# Editing a minibinder against a Francisella helicase

The target comes from a DEAD/DEAH box helicase family protein of Francisella tularensis.

Target sequence: TGTGNTFTYIKTIFEINTQFGKTKFIIVLPRTDIKQGVIQNIKLTDEYFYNEYGKHLKIIGYTGKDSLSEVQKIFIRNESDLTVLVSTNSA

Starting binder, 82 residues: MRFRGPRISPAEARAIARLARRLLGRLFPPDLSERTRRNARRIASRVLGRPVELRDGDVLKVDREGRLLAQFFVVPEEAVRQ

Computed backbone of the complex, before any changes:
Amino acid sequence: TGTGNTFTYIKTIFEINTQFGKTKFIIVLPRTDIKQGVIQNIKLTDEYFYNEYGKHLKIIGYTGKDSLSEVQKIFIRNESDLTVLVSTNSA
Amino acid sequence: MRFRGPRISPAEARAIARLARRLLGRLFPPDLSERTRRNARRIASRVLGRPVELRDGDVLKVDREGRLLAQFFVVPEEAVRQ
Repeated sequence: TGTGNTFTYIKTIFEINTQFGKTKFIIVLPRTDIKQGVIQNIKLTDEYFYNEYGKHLKIIGYTGKDSLSEVQKIFIRNESDLTVLVSTNSA
Repeated sequence: MRFRGPRISPAEARAIARLARRLLGRLFPPDLSERTRRNARRIASRVLGRPVELRDGDVLKVDREGRLLAQFFVVPEEAVRQ
């Protein structure tokens, strides 16, 4: 399944943010069904990570057919927001 | 528009990579297939608004001038078959 794997990626994101202040992350996954599961898992664990780290992780589900200017606006413009862009290889 | 994150030192980049390797364990990205590298490079370049080079096992992406572009994770196929 891989649900424990998602938790590990997200914990790593929060640890890097906490220890080094980095805020922008990209995860590339092999298939679309896995991407949707990862996004759902991040939403389901949001309260847990907020209690542990005091921050929310903003998610961008990238399809490759999105308005690129809108994706870049969200991902790049607010440098302080902790953000992960989640994509597939085919995107 | 393009990302212009702060510059990081090689020592900080290595420290970040060590933390990521420790936390990810077996999930730490191994050597990526050429197809995976091409696709990840294309996606990162589009999203960041400029060409991005990836190396095998990179968790961290910086430009030639040492500025941080993104913290990057590519999930290997073996991690998704568990």

The binder's third strand pairs with the target's strand through backbone hydrogen bonds, from binder Q71, F73 and V75 to target K24, I26 and V28. The binder's first helix lies against the target helix carrying Y9, T12, I16 and F20. Its second helix meets target Y62, F75 and L85.

All structures and binding effects here are computed, not measured. Each design is compared with the template, the best design so far. Edited residues always belong to the binder, and their contact partners to the target.

## I43→F

Let's begin with I43, in the second helix, which rests on target Y62, S87 and N89. Changing it to phenylalanine is predicted to hurt binding badly.

The ring reaches target I26 and L85, but binder R42 loses its hydrogen bonds to the backbone of N89 and A91. The added bulk probably disturbs how the helix sits.

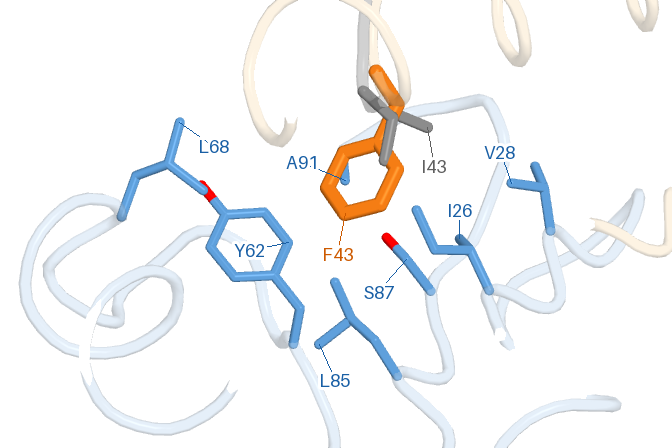
I43→F near target I26, Y62, L85 and S87, with the old side chain gray, the new one orange and target residues blue. Throughout, dashed lines are the polar contacts of just the one model drawn; a bond that most other predictions lack is treated as absent in the text.

## F72→V

F72, on the pairing strand, packs against target I26. For predicted binding, valine here is beneficial, and this design becomes the template.

Valine keeps the I26 contact. Binder V75 and E77 gain contacts with target P30 and R31, while the second helix loses a few. A compact, strand-favoring residue may let the paired strands settle better.

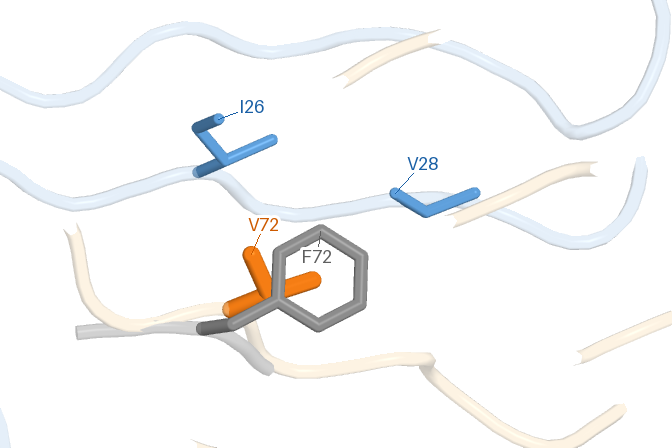
F72→V beside target I26 and V28.

## L24→Q, L68→F and E77→Y

L24 touches target T8, Y9 and T12, L68 touches K22, and E77 forms a salt bridge with R31. These edits leave the binder's predicted hold looser.

Q24 no longer reaches T12, and F68 still meets K22. Y77 hydrogen-bonds to R31 but cannot pair charges with it. Either the lost packing or the lost salt bridge could be responsible.

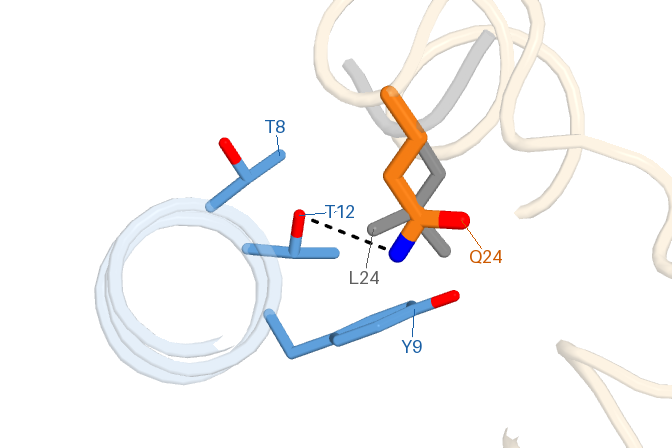
L24→Q beside target T8, Y9 and T12.

## V59→I

V59 lies in a loop with no lasting target contact. With isoleucine there, the binder is expected to bind about as strongly.

I59 also stays clear of the target, so its extra carbon apparently matters little. The template keeps valine.

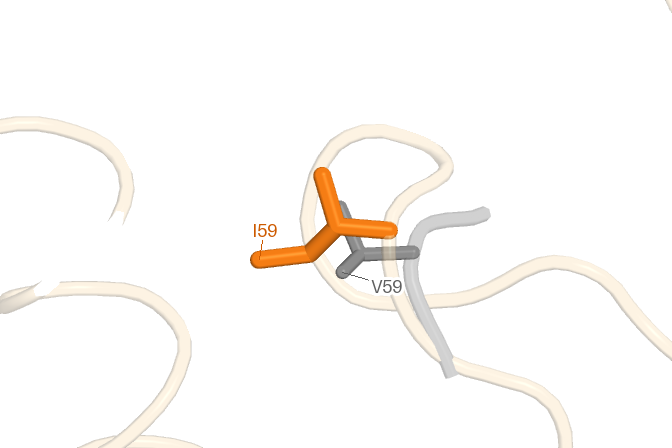
V59→I, with no target residue close enough to draw.

## I16→V, V72→F and V74→L

Binder I16 touches target I16, F20 and K22, V72 touches I26, and V74 grazes V28. Modeling suggests that these edits cost much of the affinity.

L74 packs against V28, but the shorter V16 misses K22, and binder V75 loses P30. Restoring F72 undoes an earlier gain and likely contributes, though the other edits may too.

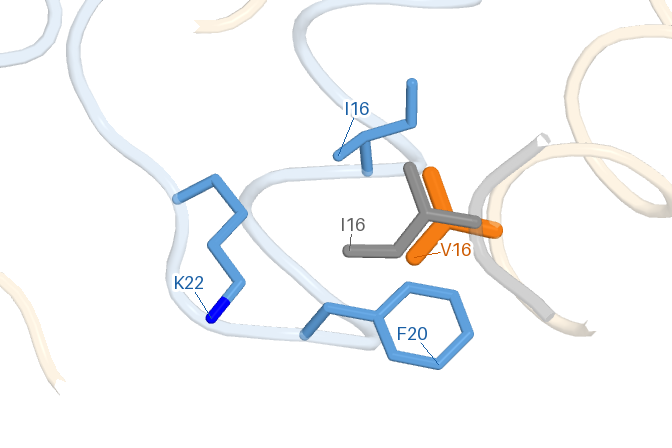
I16→V beside target I16, F20 and K22.

## E12→D, R42→L and P76→A

Consider E12, which touches target F20 and forms a salt bridge with K22, and R42, which hydrogen-bonds to the backbone of N89 and A91. P76 only brushes Y9 and P30. Replacing all three is predicted to hurt binding severely.

No reliable bound arrangement emerges. Aspartate has less reach than glutamate, and leucine's side chain cannot hydrogen-bond, so two polar links may be at risk.

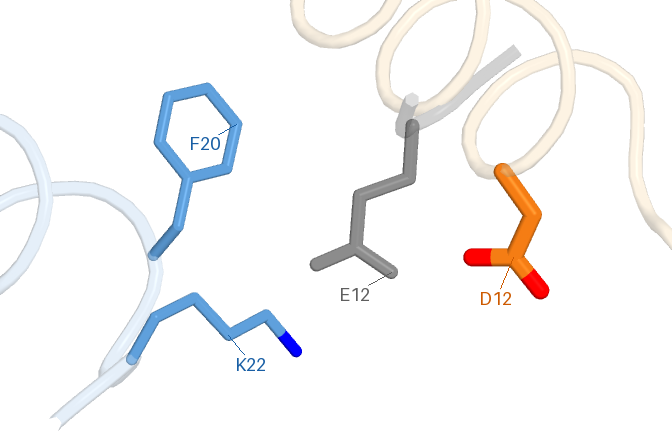
E12→D laid onto the earlier design's pose, near target F20 and K22.

## L19→S, A20→I and L24→V

In the first helix, L19 covers target E15, I16 and F20, A20 grazes T12 and I16, and L24 covers T8, Y9 and T12. For modeled binding, this combination is very harmful.

The binder's placement becomes uncertain. Shrinking two leucines plausibly strips away nonpolar packing, while isoleucine may crowd the space between the helices.

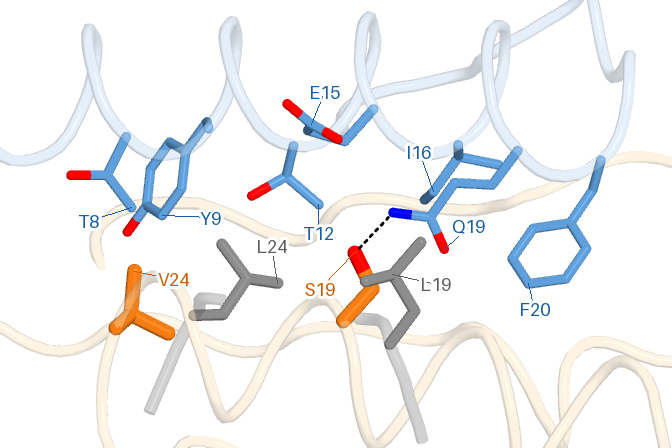
L19→S and L24→V along the target helix, including Y9, T12, I16 and F20.

## R42→Y, V72→I and E77→R

R42 bonds to the target backbone at N89 and A91, V72 touches I26, and E77 pairs with R31. These edits leave the predicted grip far looser.

The binder shifts: Y42 scarcely reaches A91, I72 meets Y9 and I27, and R77 bonds to the backbone of G21. Repulsion from target R31 could drive the move, but no edit is isolated.

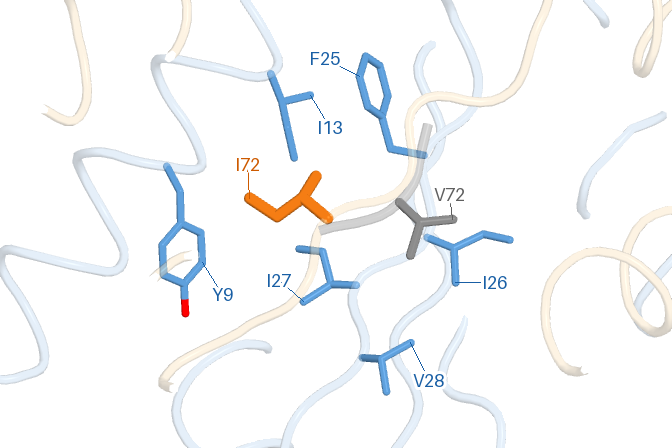
V72→I near target Y9, I26 and I27.

## A44→H, F73→Y and V75→L

A44 grazes target I26. F73 packs among Y9, T12, I13 and F25, and V75 against Y9, L29 and P30. So edited, the binder is expected to bind much less strongly.

The strand's hydrogen bonds survive, Y73 keeps the same partners, and L75 trades P30 for I27. H44 presses on I26, while binder L48 loses target F75. Crowding or a poorly accommodated hydroxyl may be the cost.

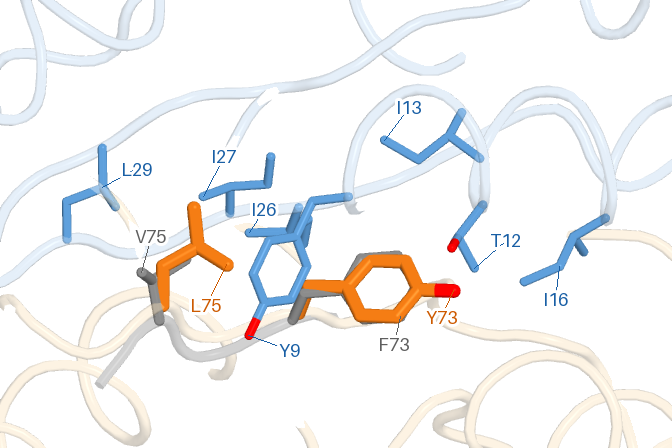
F73→Y and V75→L among target residues including Y9, I13, I27 and L29.

## I16→Y, L48→R and Q71→I

Binder I16 meets target I16, F20 and K22, and L48 meets F75. Q71 touches K22 and F25 while pairing with the target strand. Modeling suggests a large loss of affinity from these edits.

No convincing complex is found. A charge beside target F75 and a bulky ring at position 16 are both plausible causes.

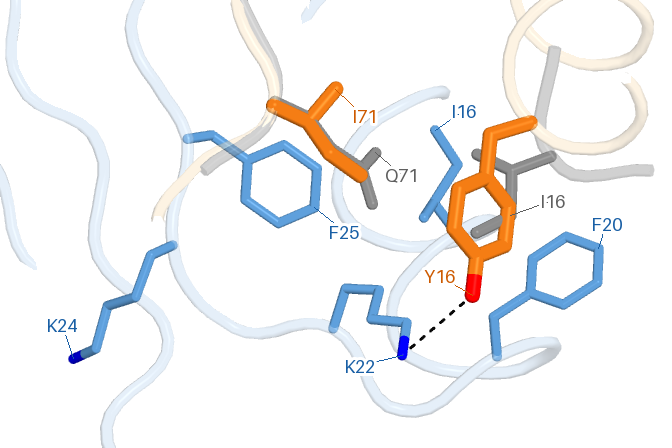
Q71→I and I16→Y near target I16, F20, K22 and F25.

## Q82→M

Now take the last residue, Q82, which touches target T1 and hydrogen-bonds to its backbone. Methionine here is predicted to leave binding essentially unchanged.

M82 makes no persistent contact, which suggests that this link between chain ends contributes little. The template stays.

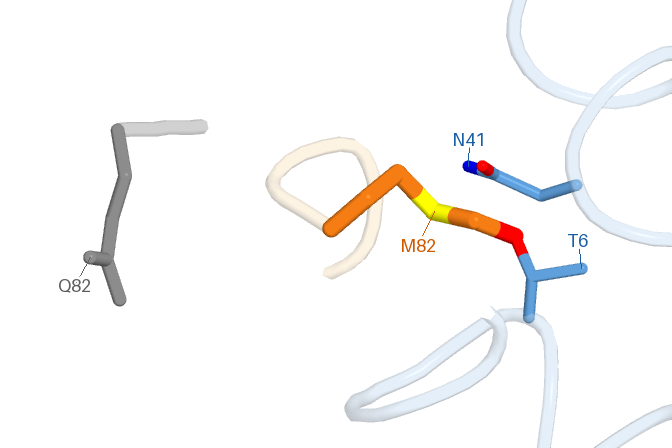
Q82→M, with the old binder laid onto the new pose and target T6 and N41 drawn.

## A44→W, R46→Q and A70→T

A44 lies just within reach of target I26. R46 touches L68 and makes a backbone hydrogen bond with Q72, and A70 rests on K24 and I26. For computed binding, these edits are very harmful.

The binder has no dependable position. Both alanines border I26, so larger residues may not fit there.

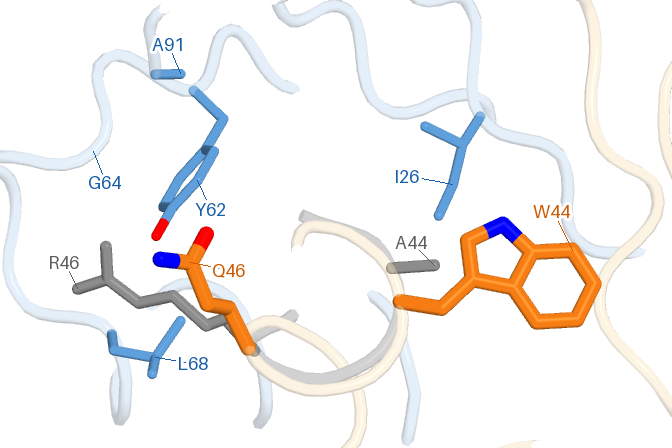
R46→Q and A44→W near target I26, Y62, G64 and L68.

## F3→K, V72→W and A79→Q

In the template, F3 touches target E79, V72 touches I26, and A79 makes a backbone hydrogen bond with N5. These edits leave the predicted hold much looser.

K3 and Q79 keep no regular contacts, and W72 only skims I26. This fits a preference for a small residue at 72, although the loop edits may share the blame.

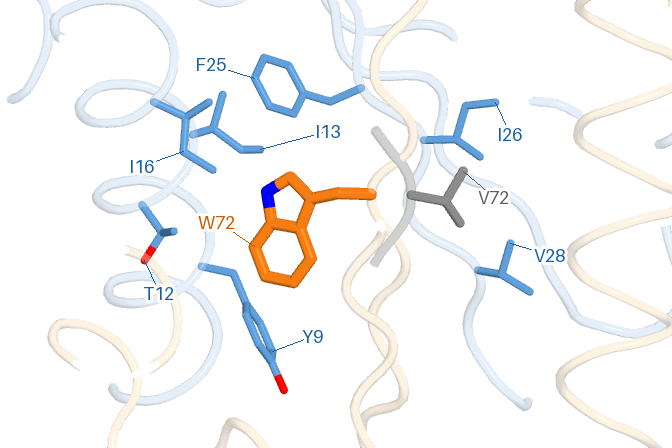
V72→W near target Y9, F25, I26 and V28.

## Q82→Y

Q82 packs against target T1 and bonds to its backbone. With tyrosine instead, the binder is expected to bind about as strongly.

The ring still touches T1, without the hydrogen bond. As with methionine, the position seems tolerant, and the template keeps glutamine.

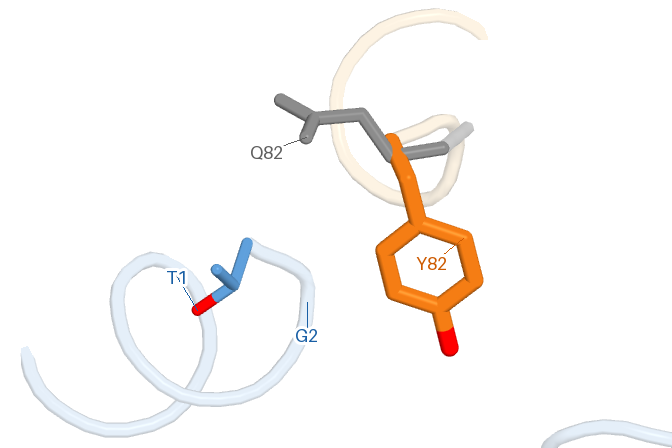
Q82→Y beside target T1 and G2.

## V59→I, E65→D and E78→A

None of these loop residues has a lasting target contact. Modeling suggests that the binder gains affinity from the edits, and all three enter the template.

The new residues make no lasting contacts either, so contacts do not explain the gain. V59→I alone is neutral, which points to the other edits or the combination.

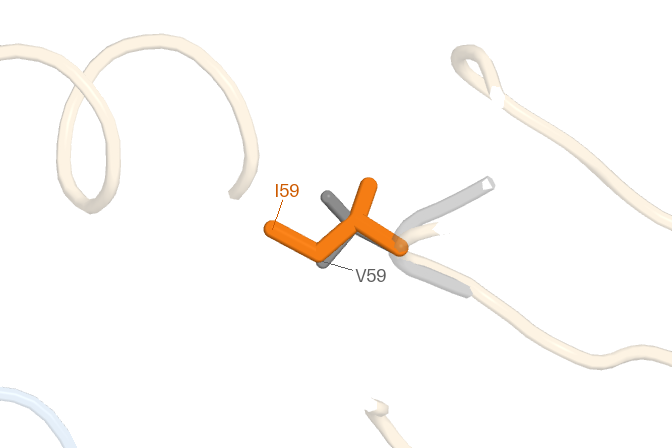
V59→I, with no target residue near enough to show.

## M1→Q, L48→M and E77→A

Consider M1 against target R77, L48 against F75, and E77 paired with R31. Editing these three is predicted to hurt binding.

M48 keeps F75, but Q1 loses its contact and A77 merely brushes P30. The missing salt bridge is a likely contributor, though it is never removed alone.

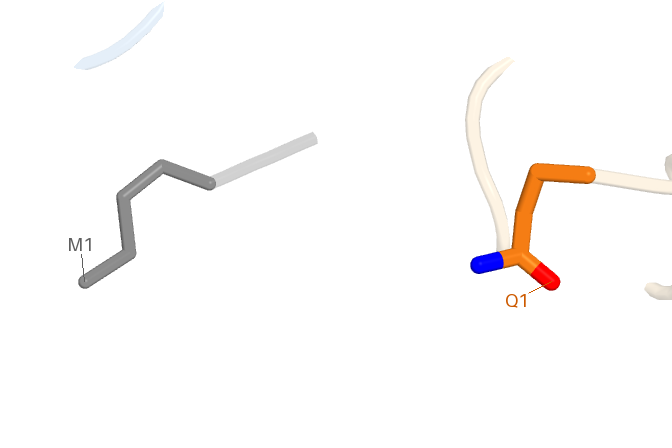
M1→Q, with the old binder laid onto the new pose and no target residue close enough to draw.

## What this target wants from a binder

The best design carries V59→I, E65→D, F72→V and E78→A. It is predicted to bind far better than the start, with a confidently modeled interface.

Final sequence: MRFRGPRISPAEARAIARLARRLLGRLFPPDLSERTRRNARRIASRVLGRPVELRDGDILKVDRDGRLLAQVFVVPEAAVRQ

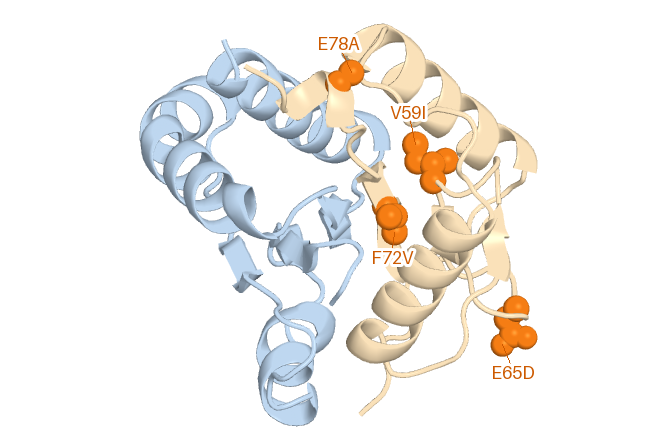
The final complex, with the target pale blue, the binder pale orange and the changed side chains as orange spheres.

The predictions favor a binder strand paired with target K24, I26 and V28, with valine rather than phenylalanine at binder position 72 and nonpolar F73 and V75 facing target Y9. They favor aliphatic side chains on both flanks: binder I16, L19 and L24 against the target's first helix, and binder I43, V47 and L48 across the patch around target Y62 and F75.

At the edges, the favored designs keep binder E12 and E77 opposite target K22 and R31, and binder R42 bonded to the target backbone. Binder positions 59 and 82 tolerate the changes tried.

The predictions argue against added bulk around target I26, shrinking the first helix's leucines, and giving up the salt bridges. Only the phenylalanine penalties at 43 and 72 are shown by single edits; the other warnings are inferred from combinations.